# A nanobody against a Corynebacterium RusA superfamily protein

An exposed protein surface poses a mixed chemical problem: a binder has to cover its nonpolar patches while still satisfying the charges and backbone groups between them. This site, on a Corynebacterium protein of the crossover junction endodeoxyribonuclease RusA superfamily, spreads across strands, loops and a helix, with proline, tryptophan and methionine lying among acidic and basic side chains.

Target sequence: MTTWTMPLSYDKPPLTLNSRMHWAAKAKTVAAIRHEAATRARSMGIGAQDYITVQLHYRPRDRRIRDRSNLLGTQKPLLDGLVDAGVVPDDDDRYVDEHMPKIHPPSPEGPALWLTITIGDTP

Starting nanobody (VHH): QWQLVESGGGLVQAGGSLRLSCTASGFTVSKNLTGWYRQTAGNEREWVAFITKSSGRVYADSVKGRFTISRDNAKNTVYLQMNSLKPEDTAVYYCAAFHSYIPDMSWGQGTPVTVSS

Here is the predicted structure of the unmutated complex.
């Protein structure tokens, strides 16, 4: 199994499912996230795949309680970016297993946000 | 023109240490996410570590506790300190920068590391 790790330019999720934003600002943020994922996927040379597993990883600055499902607001545009880059033809369960985002404990190593993309057989 | 040049690779016995350096020109490492990848013959590149603009550091499970990524902004250089080296760490190590404003990454040419048993 090959796992690609895509570092992201954010220290925290730029968008959550419960974000209260004006629709135009939300659309701009979605487009930026999607563009970053597509660009990074192309530059990393991930290439076309038959099936992938994706998971967003977040290590926050503090131990504040967070609902990991809200991170799907960022994970979905990232996955759309992988589709844009041609990693898979579409984002449905023929091609993608979308794992629930993971929130790591805070660490002296500092906050970070990254996507893992695992190349492999369908479950 | 954005460039990355790695150095510090070589031959070392198992249990030994090496420090890899990655010096950037044409851009500022502190304003870009940077990381290290490694590659063995016949395999895809494996991620090793990255350091964020705010100095957040993330490591692959296989190197946690043994490798440390760091940055010297005055020298525009990112380091990978590799301790307790194993033969499995033998690879060509590549530095990568993830640009904030353009749709591309920069890669270095690689520095070979050989860990003998």
């Amino acid at each position: 199994m090959t796992t690609w790790t895509m570092p992201l330019s954010y220290d925290k999720p730029p968008l959550t499912l419960n974000s209260r934003m004006h629709w135009a600002a939300k659309a701009k943020t979605v487009a930026a996230i999607r563009h970053e994922a597509a660009t990074r996927a192309r530059s990393m040379g991930i290439g076309a795949q038959d099936y992938i597993t994706v998971q967003l990883h977040y290590r926050p600055r503090d131990r504040r309680i967070r609902d990991r499902s809200n991170l799907l607001g960022t994970q979905k545009p990232l996955l759309d970016g992988l589709v844009d880059a041609g990693v898979v033809p579409d984002d449905d369960d023929r091609y993608v297993d979308e794992h629930m985002p993971k929130i790591h404990p805070p660490s002296p190593e500092g906050p970070a946000l990254w996507l893992t993309i695992t190349i492999g057989d369908t479950p | 023109q954005w460039q990355l040049v790695e150095s510090g690779g070589g031959l070392v016995q198992a249990g030994g240490s090496l420090r890899l350096s990655c010096t950037a020109s044409g851009f500022t490492v502190s304003k870009n996410l940077t990381g290290w990848y490694r590659q063995t013959a016949g395999n895809e590149r494996e991620w090793v570590a990255f350091i964020t603009k705010s100095s957040g550091r993330v490591y692959a499970d296989s190197v946690k506790g043994r490798f440390t990524i760091s940055r010297d902004n005055a020298k525009n250089t990112v380091y990978l300190q590799m301790n307790s080296l194993k033969p499995e760490d033998t690879a060509v190590y590549y530095c990568a920068a993830f640009h904030s404003y353009i749709p591309d990454m920069s890669w270095g040419q690689g520095t070979p590391v050989t860990v003998s048993s």

All structures and binding outcomes here are computed, not measured. Numbering runs sequentially along each chain and follows no antibody scheme. Each mutant is built on, and compared with, the best design so far, the incumbent. Swaps are always in the binder.

## 1. P103Y

P103Y, in CDR3, gives a better predicted binder. The proline touches only T39 of the target helix, whereas tyrosine lies against H35 and E36 as well. The larger ring probably helps by covering more of the helix face, and this mutant becomes the incumbent.

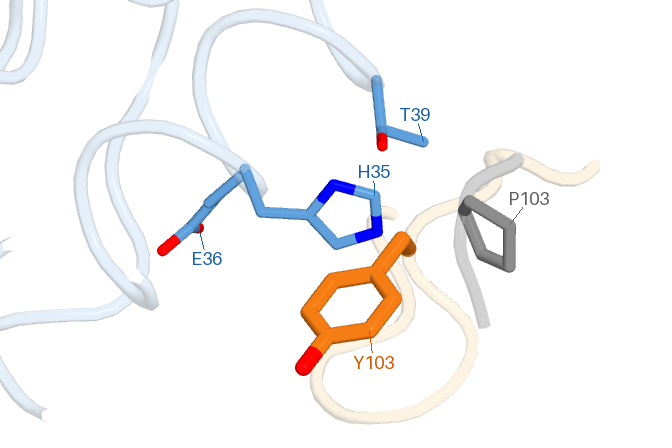
P103Y, with the old side chain in gray, the new one in orange and target residues H35, E36 and T39 in blue. Throughout, dashed lines are the polar contacts of just the one model drawn; only those that persist from model to model count as bonds in the text.

## 2. R57Y

R57Y, in CDR2, comes out far behind in the prediction. The arginine's backbone hydrogen-bonds to target R59 and to the backbone of target E109, while its side chain rests against E109 and forms a salt bridge with it. The tyrosine mutant cannot be placed reliably. A rigid, neutral ring may be a poor substitute for a flexible cation beside this glutamate.

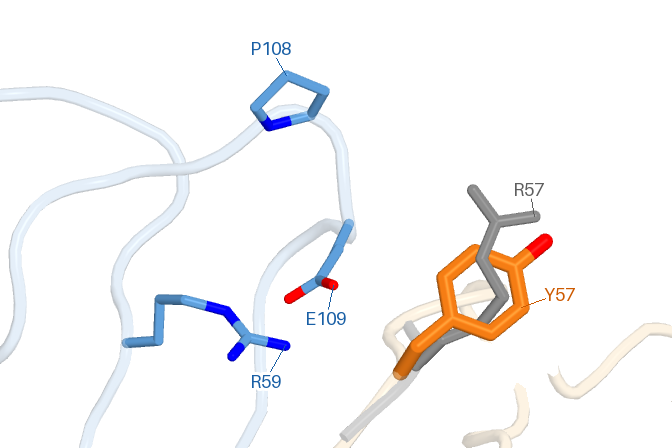
R57Y beside target R59, P108 and E109.

## 3. F98I

With F98I in CDR3, the nanobody is expected to be a weaker binder. Phenylalanine spans target P7 and R40, linking strand to helix, but isoleucine reaches only R40. Binder M105 gains a backbone hydrogen bond to target S43, which apparently does not make up for the lost proline contact. F98 stays.

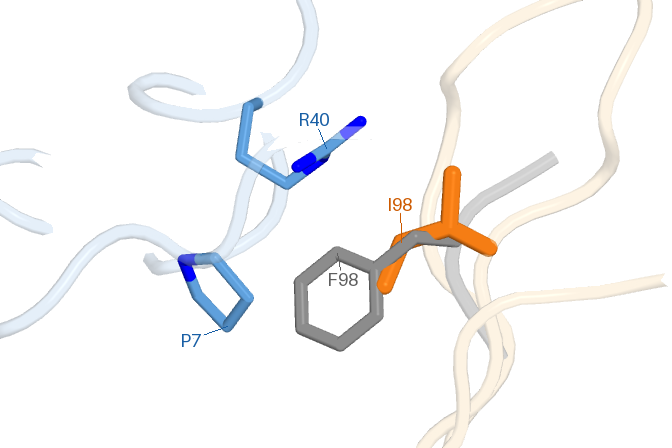
F98I with target P7 and R40.

## 4. R57T

R57T makes a far poorer predicted binder. No dependable complex emerges, so the fate of the CDR2 backbone bonds to target R59 and E109 is unknown. Since a small side chain fails here as tyrosine does, bulk alone is an unlikely explanation. Both swaps remove arginine's charge and flexible reach.

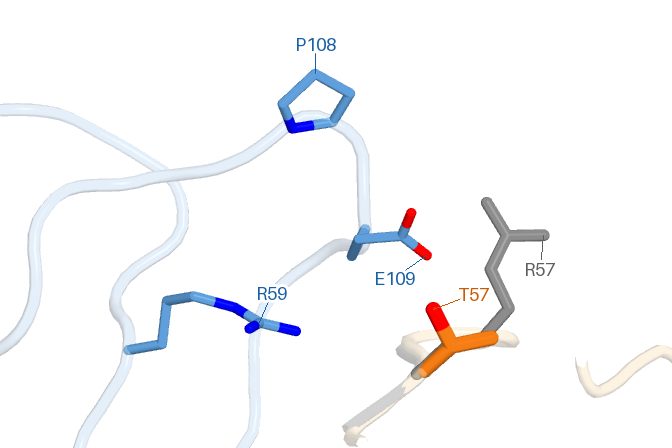
R57T laid onto the incumbent's pose, near target R59, P108 and E109.

## 5. G56I

The CDR2 swap G56I falls far behind in the prediction. Glycine only grazes the target loop at E109, G110 and P111, and the mutant has no well-defined placement. There may be no room for a branched side chain, or CDR2 may need a backbone shape that glycine adopts more easily.

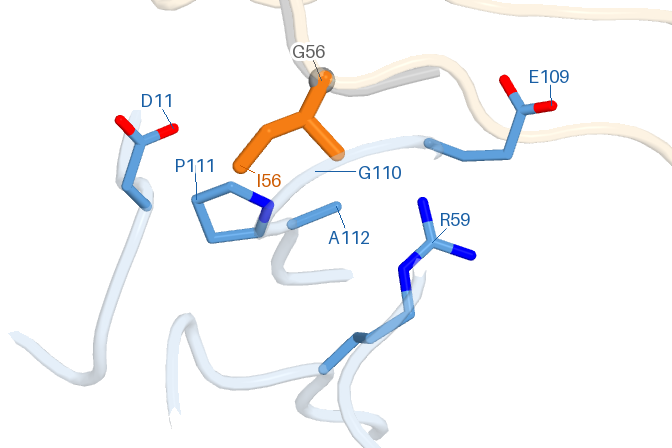
G56I laid onto the incumbent's pose, among target D11, R59, E109, G110, P111 and A112.

## 6. F50W+M105H

F50W+M105H is expected to be a much weaker binder. In the incumbent, F50 of CDR2 sits against target P7, A112 and W114, and M105 of CDR3 against target S43 and M44. The mutant's binding mode is uncertain. Tryptophan could crowd the first patch and histidine could be too polar for the second, but the two effects cannot be separated.

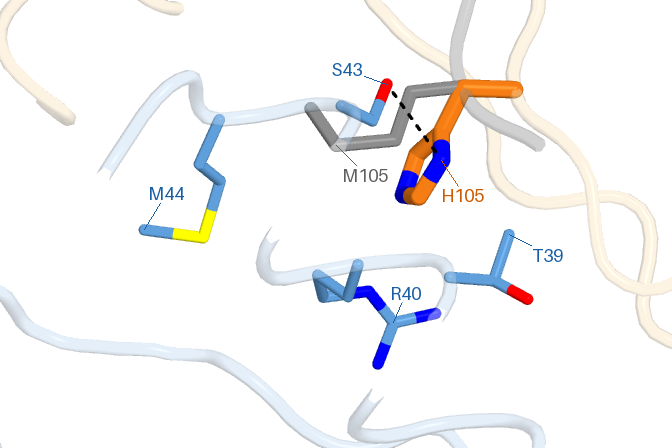
M105H, one of the paired swaps, with target T39, R40, S43 and M44.

## 7. S100Y

S100Y, in CDR3, yields a much poorer predicted binder. Serine makes only glancing contact with target S9, and with tyrosine there is no trustworthy pose to inspect. That slight contact does not explain so large a drop, though the ring might collide with the target or reshape the loop.

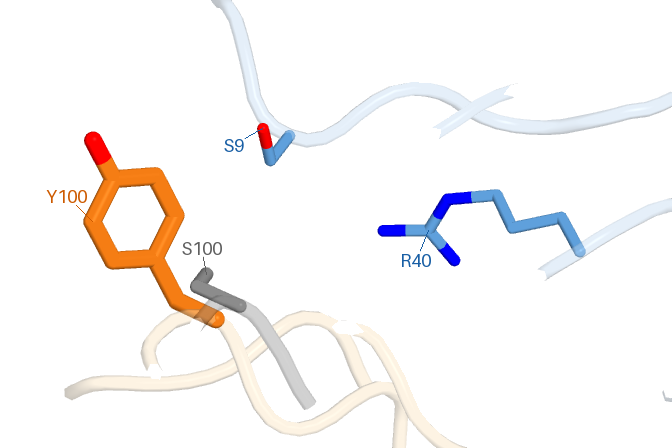
S100Y near target S9 and R40.

## 8. L33I

L33I, in CDR1, comes out far ahead in the prediction and becomes the incumbent. Both isomers lie against target P7 and L8, so the contact changes are all elsewhere. Binder F98 now reaches target M44, and the backbone of binder M105 hydrogen-bonds to target S43. Meanwhile binder E44 and F50 lose their packing against target W4 and A112, respectively, and binder D104 loses its bond to S43.

Moving the branch closer to the backbone may let the nanobody settle differently against the helix, although these exchanges do not clearly account for the size of the gain.

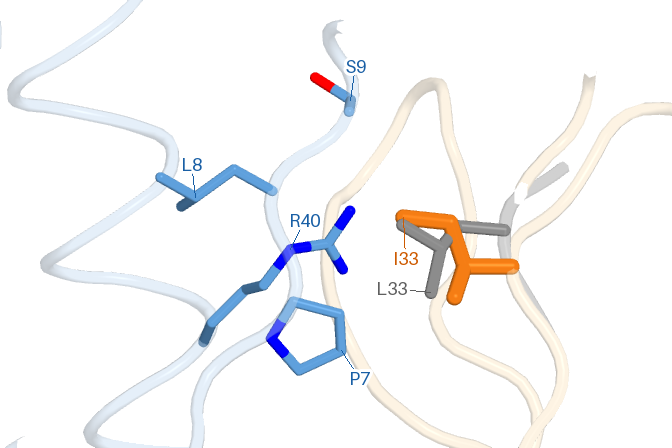
L33I with target P7, L8, S9 and R40.

## 9. F50R+S55K

The CDR2 pair F50R+S55K is a far poorer predicted binder. Beforehand, F50 covers target P7 and W114 and S55 just brushes target E109; afterwards the complex cannot be modelled with confidence. Putting a charge against proline and tryptophan is the likelier problem, but the lysine may contribute.

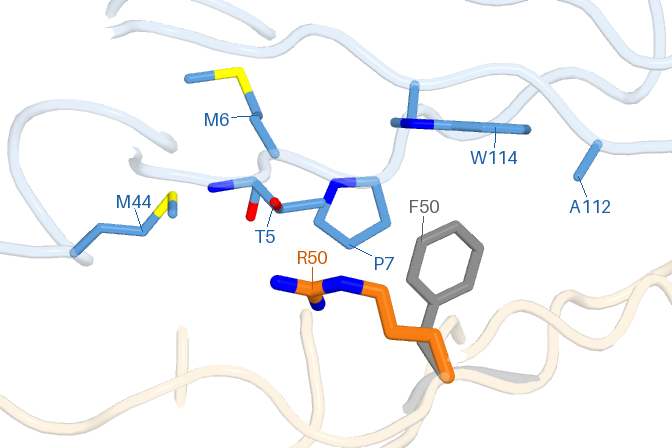
F50R laid onto the incumbent's pose, with target T5, M6, P7, M44, A112 and W114.

## 10. S55G+R57K

S55G+R57K, also in CDR2, is expected to be a stronger binder, and both swaps are carried forward. Lysine keeps arginine's backbone bonds to target R59 and E109 and still lies along E109. Neither shows a salt bridge in this background. Glycine, like serine, scarcely meets E109, and binder F50 adds a contact with target T5.

Lysine preserves a long, positive side chain and glycine may relax the loop, but neither swap can take the credit alone.

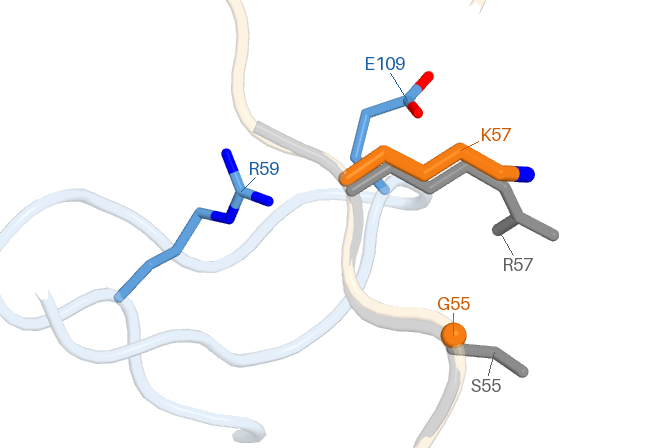
S55G+R57K beside target R59 and E109.

## 11. I33V

I33V comes out about level in the prediction, so the incumbent keeps its CDR1 isoleucine. Valine holds target P7 but lets go of L8. Binder F50, F98 and M105 also lose, respectively, the contact with target T5, the contact with M44 and the backbone bond to S43. In exchange, binder T52 meets target A112 and binder K53 hydrogen-bonds to the backbone of target S9. The gains and losses seem to cancel.

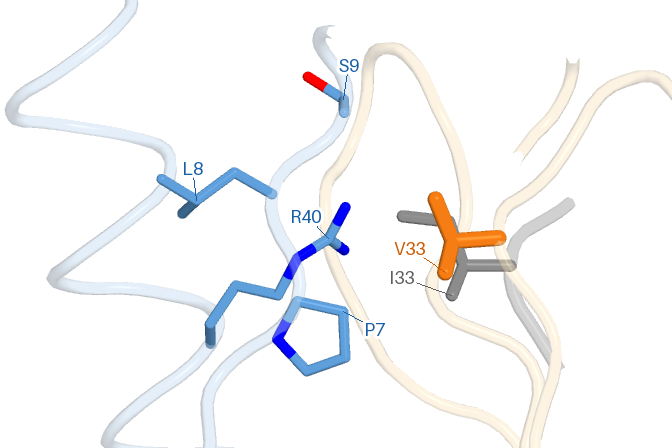
I33V with target P7, L8, S9 and R40.

## 12. V58P+Y59D

A much weaker binder is expected from V58P+Y59D, in CDR2. V58 normally leans on target W114 while Y59 skims target E109, and the mutant finds no convincing placement. Proline could distort the backbone next to the hydrogen bonds of binder K57, and aspartate could repel E109. Either or both may be responsible.

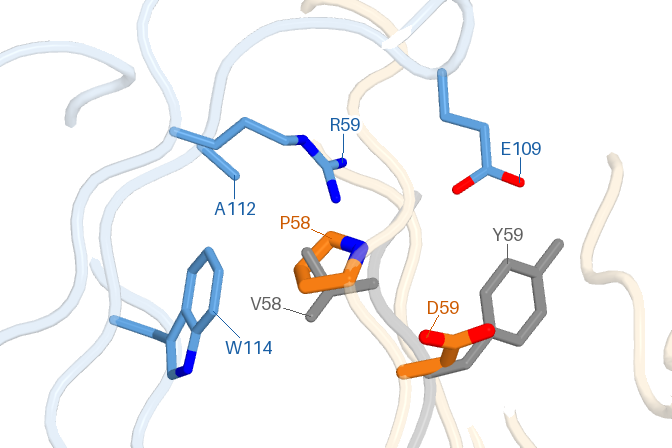
V58P+Y59D with target R59, E109, A112 and W114.

## 13. Y103D

Y103D is a poorer predicted binder. In the incumbent, this CDR3 tyrosine covers target H35, E36, T39 and R40, and its backbone hydrogen-bonds to R40. Aspartate retains only T39 and makes a backbone bond to target S43 instead. Binder H99 also loses its backbone bond to R40, and binder E44 and F50 come away from target T2 and T5. As with proline, a small residue seems to leave too much of the helix uncovered.

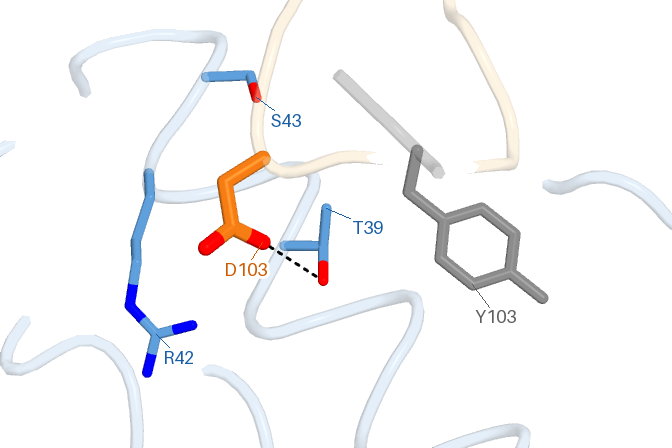
Y103D with target T39, R42 and S43, the old binder laid onto the new pose.

## 14. F50Y+K53S

In the prediction, the CDR2 pair F50Y+K53S lands far behind. Phenylalanine touches target T5, P7 and W114, but tyrosine keeps only P7. K53 has marginal contact with target S9, and serine has no consistent partner. The backbone bonds from binder H99 and M105 to the target helix disappear too, as does the contact of binder E44 with target T2. The added hydroxyl plausibly unseats the ring, though K53S is not tested separately.

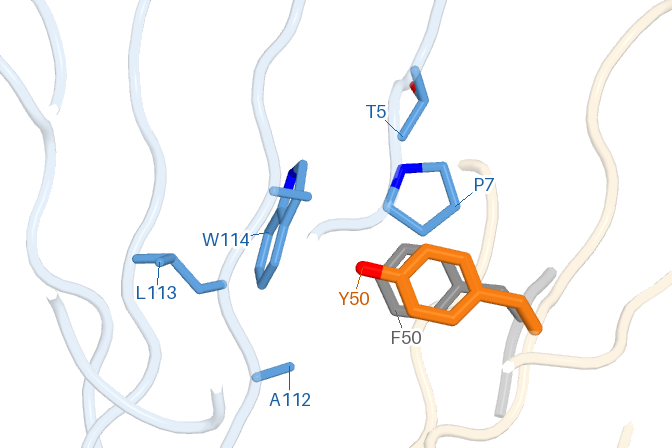
F50Y with target T5, P7, A112, L113 and W114.

## 15. K57W

K57W is expected to be a far weaker binder. Lysine ties CDR2 to target R59 and E109 through its backbone and rests on E109, whereas the tryptophan mutant has no reliable docked arrangement. This echoes R57Y and again suggests that a neutral ring cannot stand in for a flexible cation here.

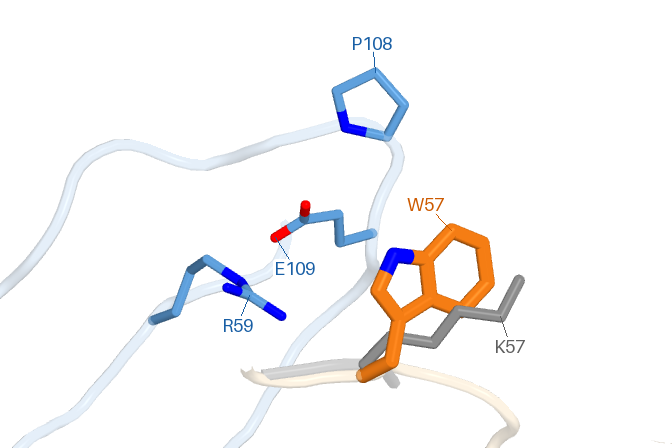
K57W beside target R59, P108 and E109.

## 16. I33L+K57T

I33L+K57T gives a much poorer predicted binder. It alters both the CDR1 contact with target P7 and L8 and the CDR2 contact with target R59 and E109, leaving the pose unresolved. Leucine at 33 and threonine at 57 each fare far worse in earlier single comparisons, so both probably contribute.

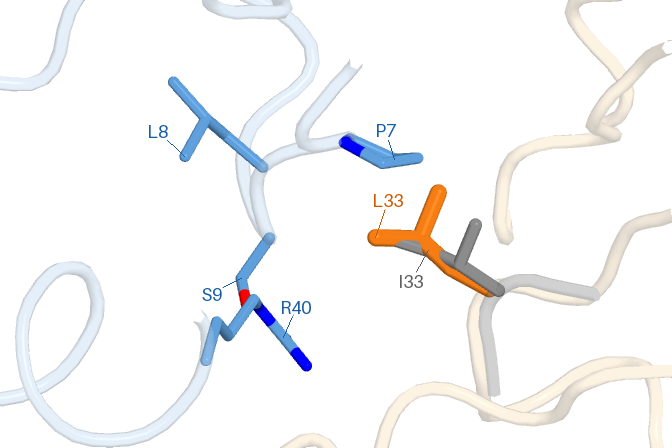
I33L with target P7, L8, S9 and R40.

## 17. K57T+I102Y

K57T+I102Y comes out far behind in the prediction. Threonine keeps the backbone bonds to target R59 and E109 but loses lysine's packing against E109. In CDR3, residue 102 only grazes target T39 before and after. Binder Y59 moves against E109, and binder E44 leaves target T2. The result suggests that backbone bonds at 57 are not enough without a suitable side chain, although I102Y may share the blame.

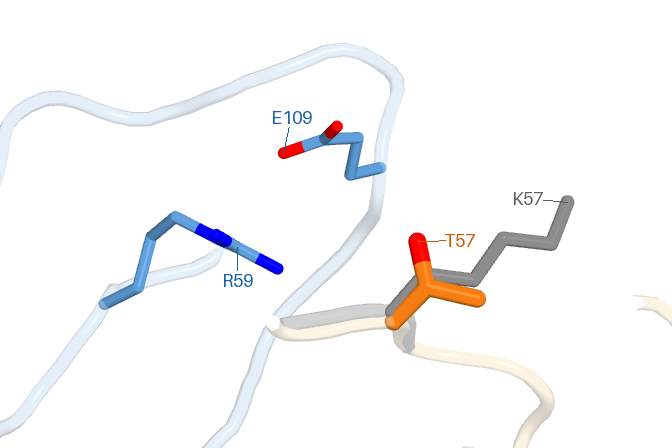
K57T beside target R59 and E109.

## What the target wants

The best design of the series is mutant 10, which carries L33I+S55G+R57K+P103Y. It is a far better predicted binder than the start, and its interface is modelled with confidence.

Final sequence: QWQLVESGGGLVQAGGSLRLSCTASGFTVSKNITGWYRQTAGNEREWVAFITKSGGKVYADSVKGRFTISRDNAKNTVYLQMNSLKPEDTAVYYCAAFHSYIYDMSWGQGTPVTVSS

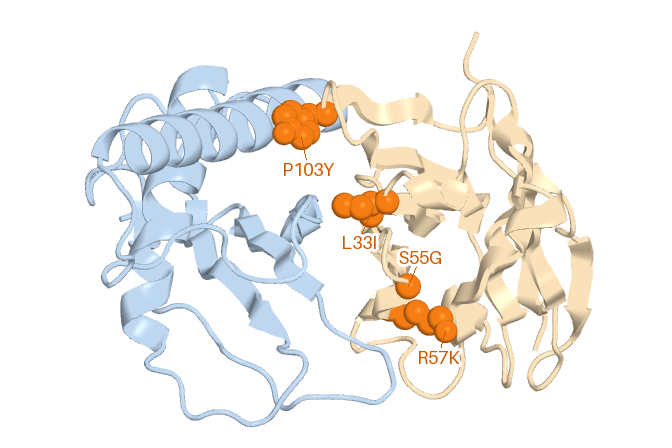
The final complex, with the target in pale blue, the binder in pale orange and side chains that differ from the start as orange spheres.

The predictions favor a nonpolar cluster around target P7. At binder position 33 that means a beta-branched residue: isoleucine does much better than leucine, and valine about as well as isoleucine. Phenylalanine is favored at 50, where it also covers target T5 and W114, and at 98, where it reaches target R40 and M44. Around this cluster, binder Y37 and W47 meet target T5, binder E44 touches target T2, and binder S54 hydrogen-bonds to target D11, though none of these is varied.

Along the target helix, the predictions prefer a broad tyrosine ring at binder 103 to proline or aspartate, with binder H99 and M105 adding backbone hydrogen bonds. Beside target E109 they favor a long, flexible, positive side chain at binder 57, lysine or arginine, whose backbone bonds to the target. Its neighbors are best kept as glycine at 56 and valine at 58, the latter against target W114.

They disfavor aromatics or threonine at 57, isoleucine at 98, and added bulk at 56 or 100, even though those two positions hardly touch the target. Larger or more polar residues at 50 also look risky, as does V58P+Y59D, but that evidence comes only from paired swaps.